The target was a hemerythrin-like domain-containing protein from Helotiales, and the sequence used may be one domain of it. Hemerythrin-like domains are typically helical bundles, many of which bind iron.

Target sequence: MLVSQAIGQDHCYLDECYDKLTGASTTEDKVKWRNMLVWNLARHAISEELTVYPAMEQHLGAREKELTKTDFAQHQAVKNDISKLQSLSPADSQFPSLLEQLMDDLHRHIEHEKETDMPLLETRSPKPSLKG

The binder was a minibinder of 94 residues, changed by one replacement at a time, each made in the best design so far (the working design).

Starting design: RDRDRDRDRDRDRDRDDRRRDRRLARLAIRAQKLLNKFMDANPDDTGAVRALVSLFLRSDDTEDFISKLLRLFDIFGDDPELREEWRELREAFQ

This is the structural model for those sequences.
Amino acid sequence: MLVSQAIGQDHCYLDECYDKLTGASTTEDKVKWRNMLVWNLARHAISEELTVYPAMEQHLGAREKELTKTDFAQHQAVKNDISKLQSLSPADSQFPSLLEQLMDDLHRHIEHEKETDMPLLETRSPKPSLKG
Amino acid sequence: RDRDRDRDRDRDRDRDDRRRDRRLARLAIRAQKLLNKFMDANPDDTGAVRALVSLFLRSDDTEDFISKLLRLFDIFGDDPELREEWRELREAFQ
Repeated sequence: MLVSQAIGQDHCYLDECYDKLTGASTTEDKVKWRNMLVWNLARHAISEELTVYPAMEQHLGAREKELTKTDFAQHQAVKNDISKLQSLSPADSQFPSLLEQLMDDLHRHIEHEKETDMPLLETRSPKPSLKG
Repeated sequence: RDRDRDRDRDRDRDRDDRRRDRRLARLAIRAQKLLNKFMDANPDDTGAVRALVSLFLRSDDTEDFISKLLRLFDIFGDDPELREEWRELREAFQ
């Protein structure tokens, strides 16, 4: 499976969690889907930080290293949004606006990955050197 | 410095580093799969989610993340199926 396919599957599931969260009618169901959203988003982000971004830095030039700085900065914005969202009850009057800020920041990052990171990785497959 | 030994030692170190990095990546994938199994069974466990997200937000690198994650064994410890898999993962990490 291509890295871009695995990332795309995670993005689809994150959008599903968001849809179920916004469609939930009880605070209990909103808690469950908030938990699933933030967990899968954190899992997605750590997977990229542990695999994708090091591969870009290891096998790519200085310009591509600057791209990973942007990726980490966008991840930090998303991490801040997650922390805020986790500190509020889904019934809090500010929860919907914080959720939308999280999704806006997430979608901006997803677009950066689709337009910049994924085409670069697919044209220059990162490979560990077996000879060094 | 012109000794072939120093050059060979550098190649061996680089190869060992890559092997370690691949092992850590596989361990991270295994840990994430176990966490997904836990969260699928316990979607209302907000305490567990906060603990896991907090680890993500504070971790410095892959090895630090896995090390901290494995110490959360007690969060998952009452589920005997997950407890055994976590124990095996901890042993594989060390």

In the starting model, helices 1 and 2 of the binder and the loop between them lay against a largely helical surface of the target. From helix 1, binder Leu35 and Met39 rested on target Trp39, binder Asn36 hydrogen-bonded to the same tryptophan, and binder Gln32 reached target Arg43 and Ser47. In the loop, binder Pro43 covered target Lys32 and Met36, while its backbone hydrogen-bonded to target Asn35; binder Asp44 lay against target Lys32. From helix 2, binder Thr46 and Val49 met target Asn35, Arg50 met Gln86, Leu52 met Trp39, Phe56 met Ala42 and Ile46, and Leu57 met Lys79.

The structures are computed, and every effect reported here rests on how a structure prediction model rated the interface, not on a measurement.

### Variant 1: Met39→Gln

This replacement near the end of binder helix 1 was predicted to be severely damaging, so the starting design remained the working design. Met39 had rested on target Trp39. With glutamine there, the model no longer placed the binder with confidence, so the new contacts cannot be read. A likely reason is polarity: methionine offers a nonpolar surface to the tryptophan, whereas glutamine brings a polar amide.

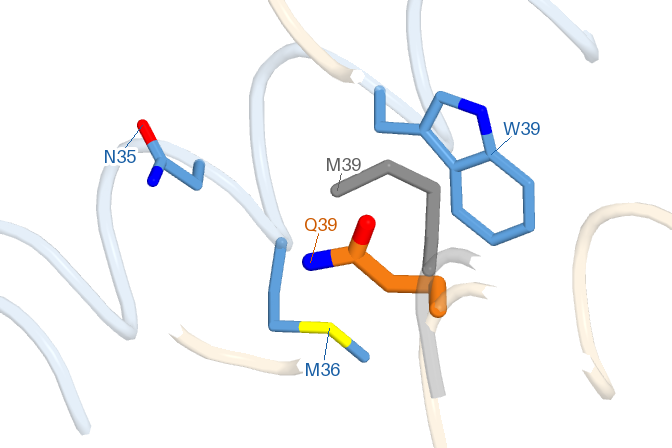
Binder Met39→Gln beside target Asn35, Met36 and Trp39, with the old side chain gray, the new one orange and the target's residues blue. Only one of the repeated predictions is pictured each time, with dashes for its possible hydrogen bonds; the discussion ignores those that don't recur across predictions.

### Variant 2: Arg50→Glu

Reversing the charge at this helix 2 position was predicted to diminish binding, and the replacement was not kept. The arginine side chain had hydrogen-bonded to the backbone of target Gln86 and lain against that residue. Glutamate made only slight contact with it. The weakened contact with Gln86 probably accounts for at least part of the loss.

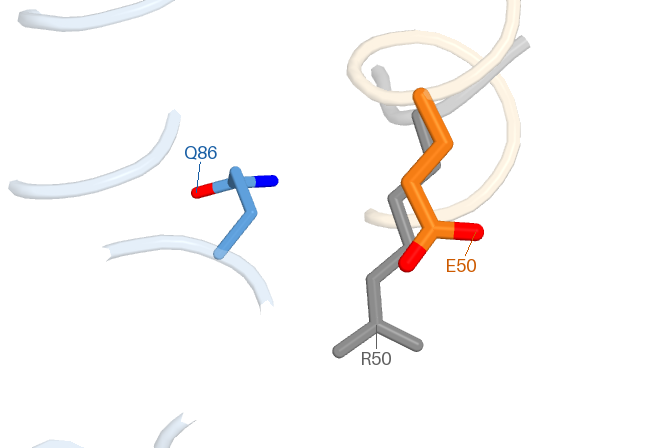
Binder Arg50→Glu beside target Gln86.

### Variant 3: Pro43→Asn

In the loop between helices 1 and 2, asparagine in place of proline was predicted to be highly damaging, and Pro43 stayed in the working design. The proline had covered target Lys32 and Met36, and its backbone had hydrogen-bonded to target Asn35. The variant gave no trustworthy placement, so the fate of each contact is unknown. One plausible cause is the exchange of a rigid, nonpolar residue for a more flexible, polar one.

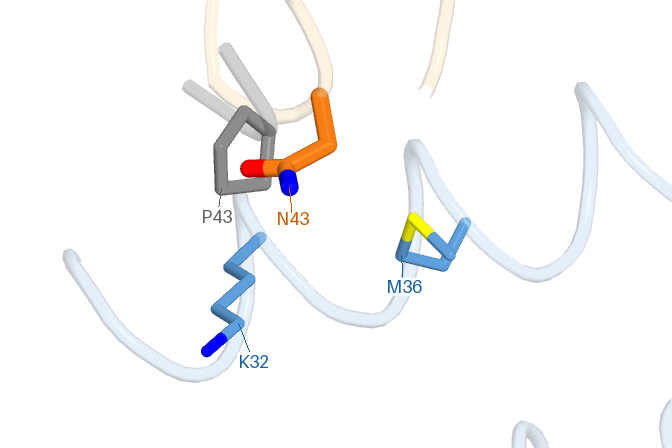
Binder Pro43→Asn beside target Lys32 and Met36.

### Variant 4: Phe56→Tyr

Adding a hydroxyl group to this helix 2 ring was predicted to be damaging, so phenylalanine was retained. Phe56 had sat on target Ala42 and Ile46. Tyrosine kept both and added Ala45 and Lys79, with hydrogen bonds to target Glu49 and His75 and one from its own backbone to Lys79. Nearby, binder Val49 gained contact with target Val38, and binder Leu52 with target Ala42. The variant therefore lost ground despite a longer list of contacts, perhaps because it placed a polar group in a largely nonpolar spot.

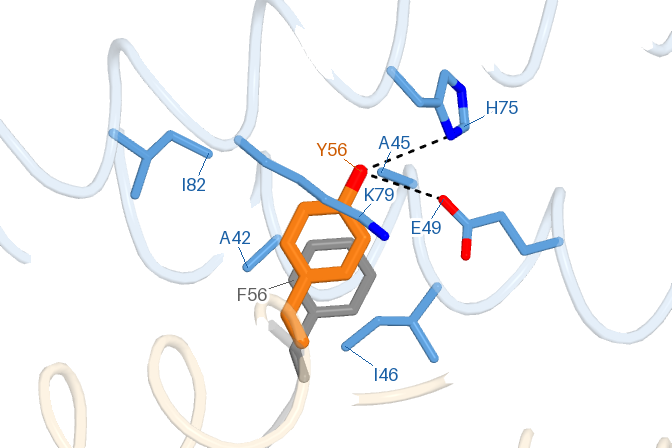
Binder Phe56→Tyr beside target Ala42, Ala45, Ile46, Glu49, His75, Lys79 and Ile82.

### Variant 5: Arg18→Tyr

Early in helix 1, this replacement was predicted to be tolerated, with essentially no change in binding; the working design kept its arginine. Arg18 had held no lasting contact with the target. The tyrosine lay against target Gln58, and binder Val53, far along the chain, came to touch target Ala42 and Gln86. These additions brought no predicted gain. The site seems peripheral, which would fit its indifference to a large change in charge and shape.

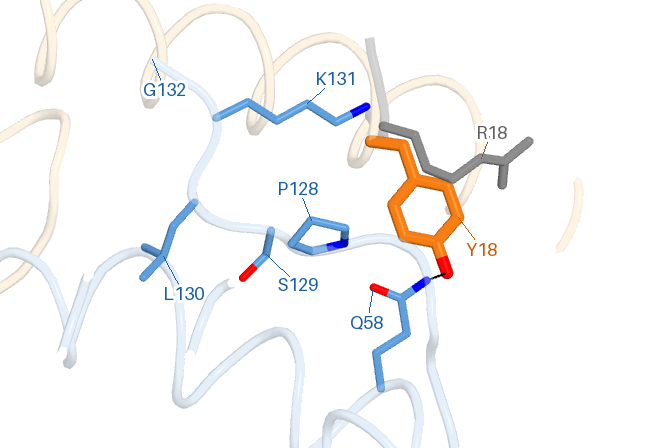
Binder Arg18→Tyr near target Gln58 and the target's chain end, Pro128 to Gly132.

### Variant 6: Val53→Ala

Trimming this helix 2 side chain was predicted to be strongly damaging, and valine was kept. Val53 had only grazed target Val38, Ala42 and Ile82. The alanine variant had no reliably modelled position on the target, so nothing can be said of its contacts. Alanine has less nonpolar surface to offer, which may matter here, but such light contacts do not by themselves explain so large an effect.

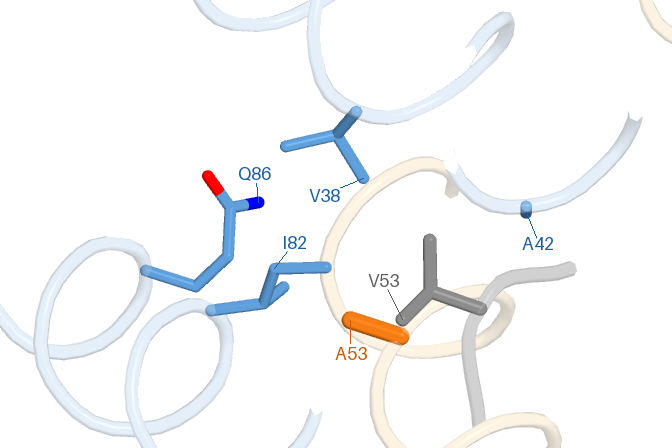
Binder Val53→Ala beside target Val38, Ala42, Ile82 and Gln86.

### Variant 7: Gln32→Leu

Exchanging glutamine for leucine in the middle of helix 1 was predicted to be advantageous, and this variant became the new working design. Gln32 had lain on target Arg43 and hydrogen-bonded to target Ser47. Leucine gave up that hydrogen bond but kept Arg43 and added Ile46. Binder Ile29 also settled on target Ser47, and binder Asn36 on Arg43. The nonpolar contact with Ile46 probably outweighed the lost hydrogen bond.

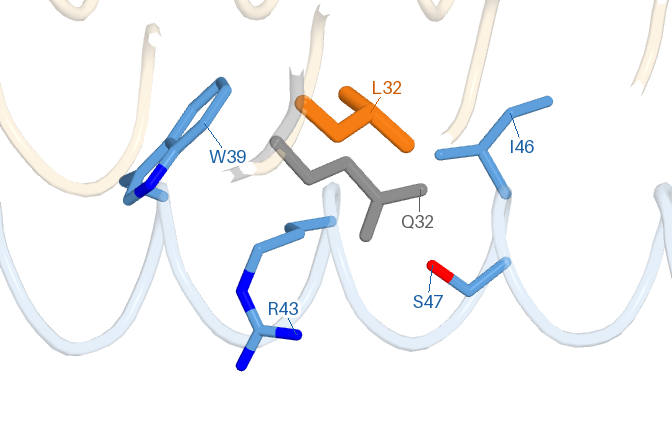
Binder Gln32→Leu beside target Trp39, Arg43, Ile46 and Ser47.

### Variant 8: Ile29→Leu

One turn before Leu32 on helix 1, this swap between similar side chains was predicted to be tolerated, with binding about level, and isoleucine stayed. Both residues rested on target Ser47 and Thr51. Since leucine and isoleucine are equal in size and both nonpolar, the unchanged contacts and the unchanged prediction agree.

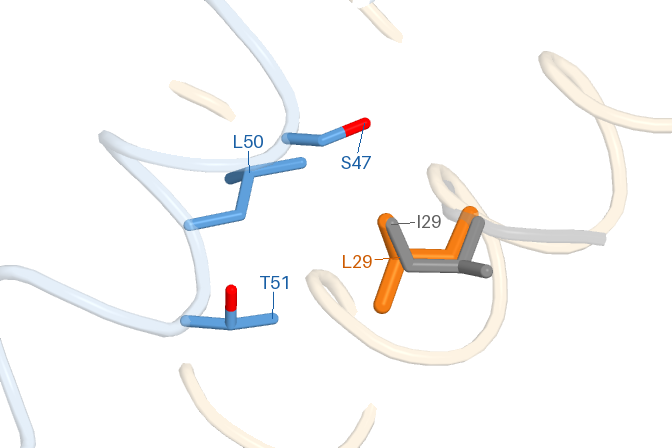
Binder Ile29→Leu beside target Ser47, Leu50 and Thr51.

### Variant 9: Leu32→Glu

Putting a negative charge at the position just changed to leucine was predicted to diminish binding greatly; Leu32 was therefore retained. The leucine had touched target Arg43 and Ile46. Glutamate formed a salt bridge with Arg43 but lost Ile46, while binder Ile29 came away from target Ser47 and binder Asn36 from Arg43. The new ion pair evidently did not make up for these changes in the model, perhaps because a charged group is poorly suited to the nonpolar side of this site.

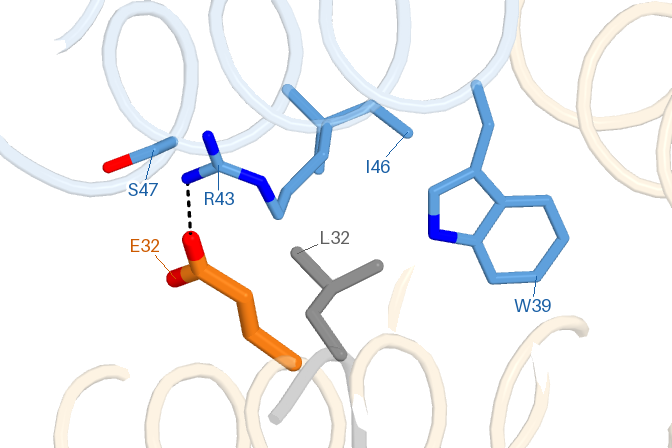
Binder Leu32→Glu beside target Trp39, Arg43, Ile46 and Ser47.

### Variant 10: Arg50→Asn

Asparagine at this helix 2 position was predicted to be tolerated, leaving binding much the same, and the working design kept arginine. In that design Arg50 only brushed target Gln86, whereas the asparagine hydrogen-bonded to it. Elsewhere, binder Asn36 lost its contact with target Arg43. A small, uncharged polar residue can apparently still pair with Gln86, which would fit the level result.

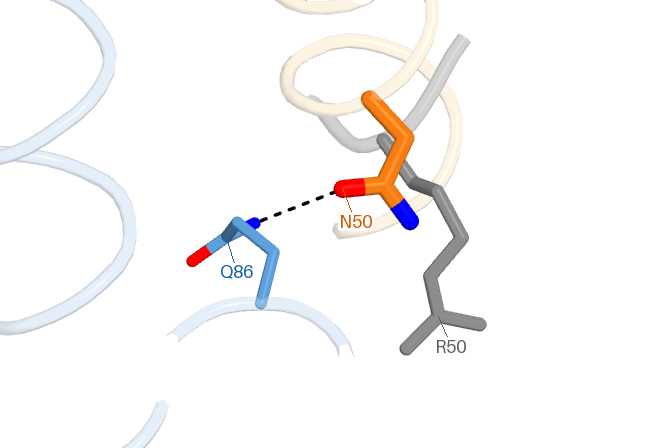
Binder Arg50→Asn beside target Gln86.

### Variant 11: Val49→Gln

At the start of the helix 2 contact surface, glutamine was predicted to be about neutral, and valine was not displaced. The whole binder shifted in this model, so the comparison is less direct. Val49 had touched target Asn35; Gln49 lay on target Trp39 instead. Binder Ala28 gained target Leu50, and Val53 gained Trp39. Ile29 lost Ser47, while Leu32 exchanged Arg43 and Ile46 for Ser47. With gains and losses spread this widely, the contacts do not show what the replacement itself did.

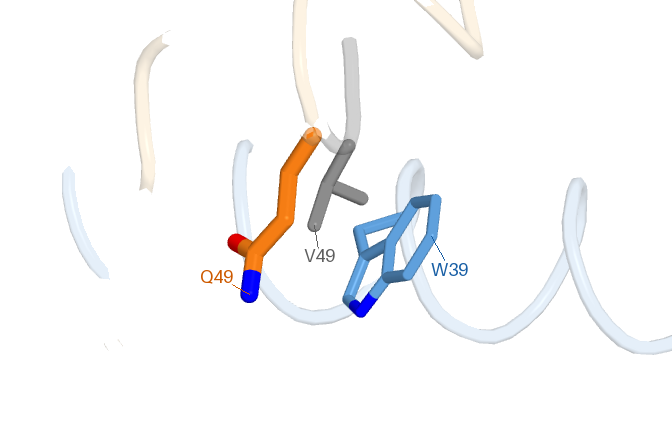
Binder Val49→Gln beside target Trp39, with the old binder laid onto the new pose.

### Variant 12: Asn36→Leu

Replacing this helix 1 asparagine with leucine was predicted to be severely damaging, so Asn36 remained. It had hydrogen-bonded to target Trp39 and lain against target Arg43. The model did not settle on a dependable pose for the variant, and its contacts are therefore unknown. Leucine's side chain cannot form hydrogen bonds, so loss of the link to Trp39 is a reasonable suspect.

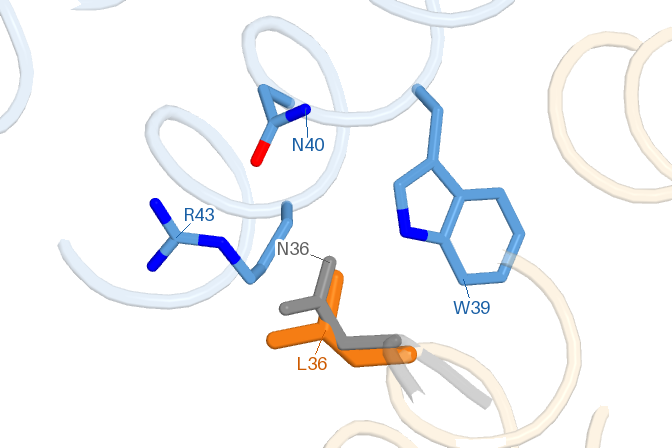
Binder Asn36→Leu beside target Trp39, Asn40 and Arg43.

### Variant 13: Phe56→Leu

Leucine in place of the helix 2 phenylalanine was predicted to boost binding, and the variant was adopted as the working design, now carrying both Leu32 and Leu56. Phe56 had touched target Ala42, Ala45, Ile46 and Lys79. Leu56 kept Ala42 and Ile46, gave up Ala45 and Lys79, and reached Trp39. Binder Val53 moved onto target Trp39, Ala42 and Gln86, though binder Leu32 lost Ile46. The smaller nonpolar side chain may have left room for Val53 to approach.

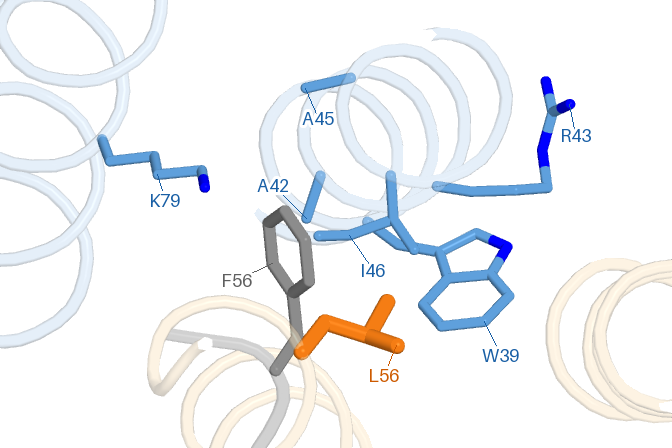
Binder Phe56→Leu beside target Trp39, Ala42, Arg43, Ala45, Ile46 and Lys79.

### Variant 14: Arg50→Ala

Cutting this side chain back to alanine was predicted to be damaging, and arginine was kept. In the working design Arg50 lay against target Gln86, with its backbone hydrogen-bonded there. Alanine hardly met Gln86, and binder Val53 lost its own contact with that residue. Alanine is probably too small to cover Gln86 as arginine did.

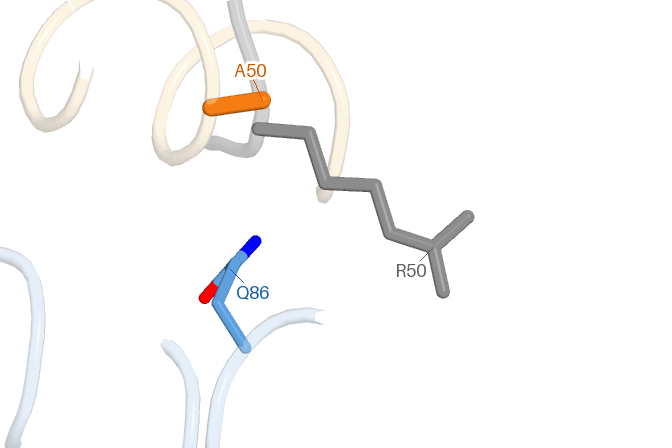
Binder Arg50→Ala beside target Gln86.

### Variant 15: Met39→Gln

The replacement of the first variant, now made alongside Leu32 and Leu56, was again predicted to be severely damaging, and methionine stayed. This time the pose could be read. Gln39 still lay against target Trp39, but binder Asn36 lost Arg43, and binder Val53 lost both Trp39 and Ala42. Touching the tryptophan was thus not enough; a polar amide is probably a poorer partner for its broad, mostly nonpolar ring than methionine.

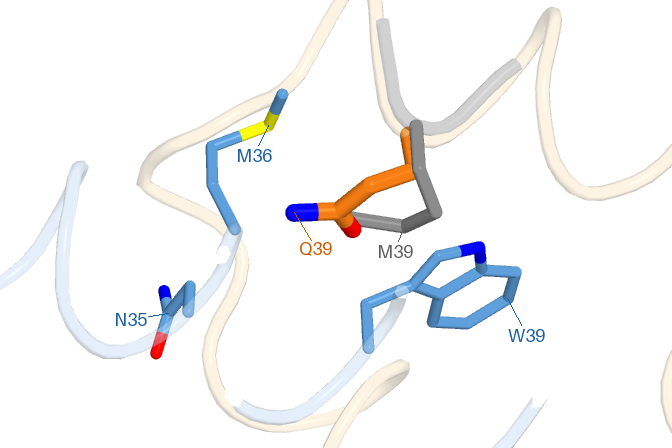
Binder Met39→Gln beside target Asn35, Met36 and Trp39, in the later working design.

### Variant 16: Ala25→Arg

A long, charged side chain at this helix 1 position was predicted to be tolerated, with no clear shift in binding, so alanine remained. Ala25 had only skimmed target Leu50. Arginine lay on Leu50 and target Pro54, and binder Ile29 also reached Leu50, while binder Leu32 lost Arg43. The added contacts and the lost one may have roughly offset each other.

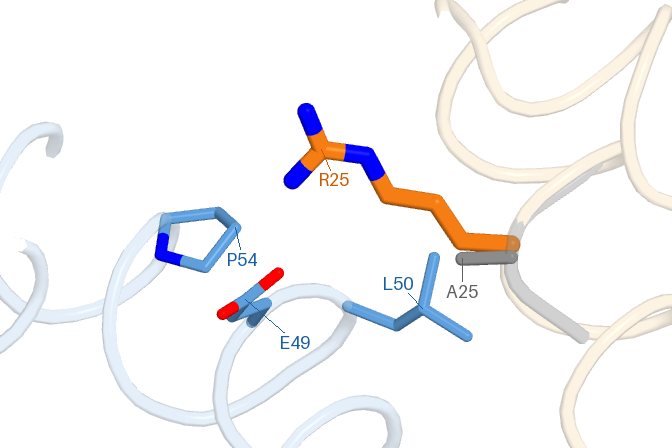
Binder Ala25→Arg beside target Glu49, Leu50 and Pro54.

### Variant 17: Asp44→Asn

Removing the negative charge from this loop residue was predicted to leave binding practically unchanged, and aspartate was retained. In the working design Asp44 had just a marginal contact with target Asn35, and the asparagine had the same. The two side chains are similar in size, and with so little contact the charge appears to count for little here.

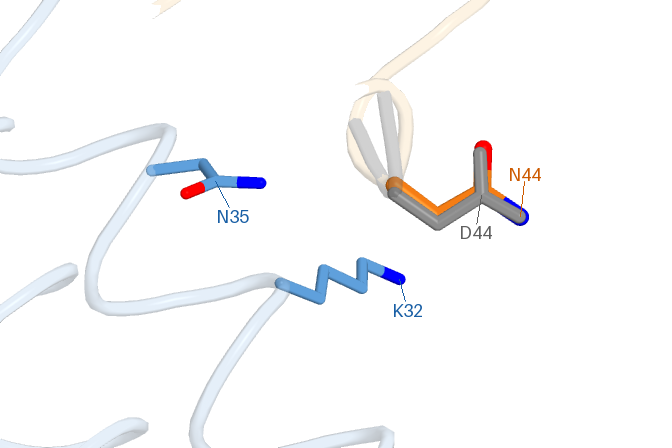
Binder Asp44→Asn beside target Lys32 and Asn35.

### Variant 18: Ile29→Phe

An aromatic ring at this helix 1 position was predicted to be damaging, and isoleucine kept its place. Ile29 had rested on target Ser47 and Thr51; the phenylalanine held no lasting contact with the target. The ring is probably too bulky for a spot that isoleucine filled.

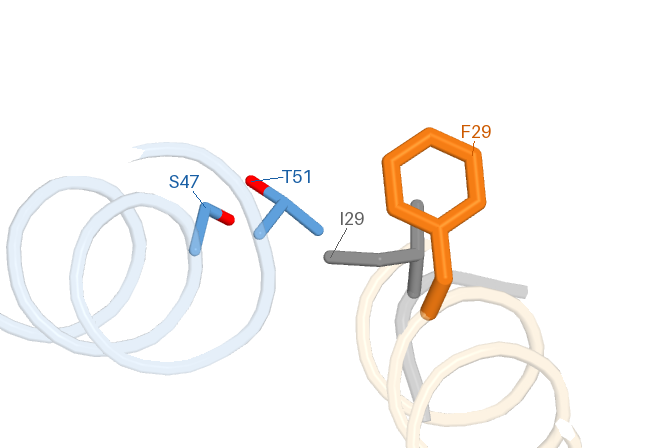
Binder Ile29→Phe beside target Ser47 and Thr51.

### Variant 19: Leu55→Ile

This conservative helix 2 replacement was predicted to be tolerated, with binding roughly equal, and leucine stayed. Neither residue held a steady contact with the target. Binder Thr62 and Phe65 both gained target Leu50, without a predicted benefit. A swap between two nonpolar residues of equal size, away from the target, would be expected to matter little.

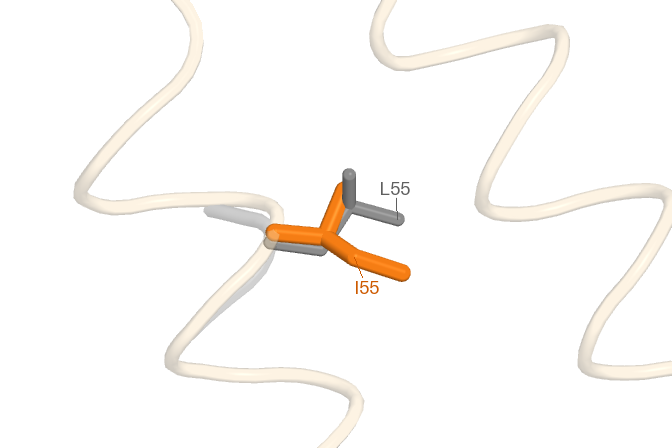
Binder Leu55→Ile, with no target residue close enough to be drawn.

### The final design

The best design overall carried two replacements, Gln32→Leu and Phe56→Leu, and was predicted to bind far better than the starting design. Its interface was modelled with confidence. Compared with the start, binder Ile29 now rested on target Ser47 and Thr51, Val53 on Val38, Trp39, Ala42 and Gln86, and Phe65 of helix 3 on Ile46.

Final design: RDRDRDRDRDRDRDRDDRRRDRRLARLAIRALKLLNKFMDANPDDTGAVRALVSLLLRSDDTEDFISKLLRLFDIFGDDPELREEWRELREAFQ

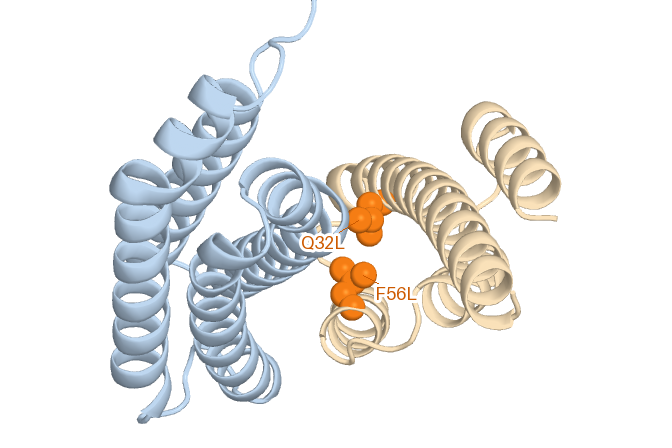
The whole final complex, with the target pale blue, the binder pale orange and the side chains that differ from the start shown as orange spheres.

### What this target wants from a binder

The predictions favor a mostly nonpolar binder face centered on target Trp39, Ala42 and Ile46, with a few polar contacts at its edges. Binder position 39 wanted methionine over glutamine in both backgrounds, even when glutamine still touched Trp39. Position 32 favored leucine over glutamine, and glutamate fared badly despite its salt bridge with Arg43. Position 56 favored leucine over phenylalanine, and tyrosine did worse than phenylalanine although it made more contacts.

Size mattered too. Position 29 accepted isoleucine or leucine but not phenylalanine, and position 53 needed more than alanine. Proline suited loop position 43 better than asparagine.

Polar side chains had their place. Asparagine at position 36, which hydrogen-bonded to Trp39, should be kept rather than exchanged for leucine. Position 50, facing Gln86, accepted arginine or asparagine, but glutamate and alanine weakened predicted binding.

Positions 18, 25, 44 and 55 tolerated the single replacement tried at each, and offer some freedom. Position 49 tolerated glutamine as well, but the pose shifted, so that lesson is less certain. The predictions advise against burying charge or extra polarity in the nonpolar center, and against judging a replacement by its number of contacts alone.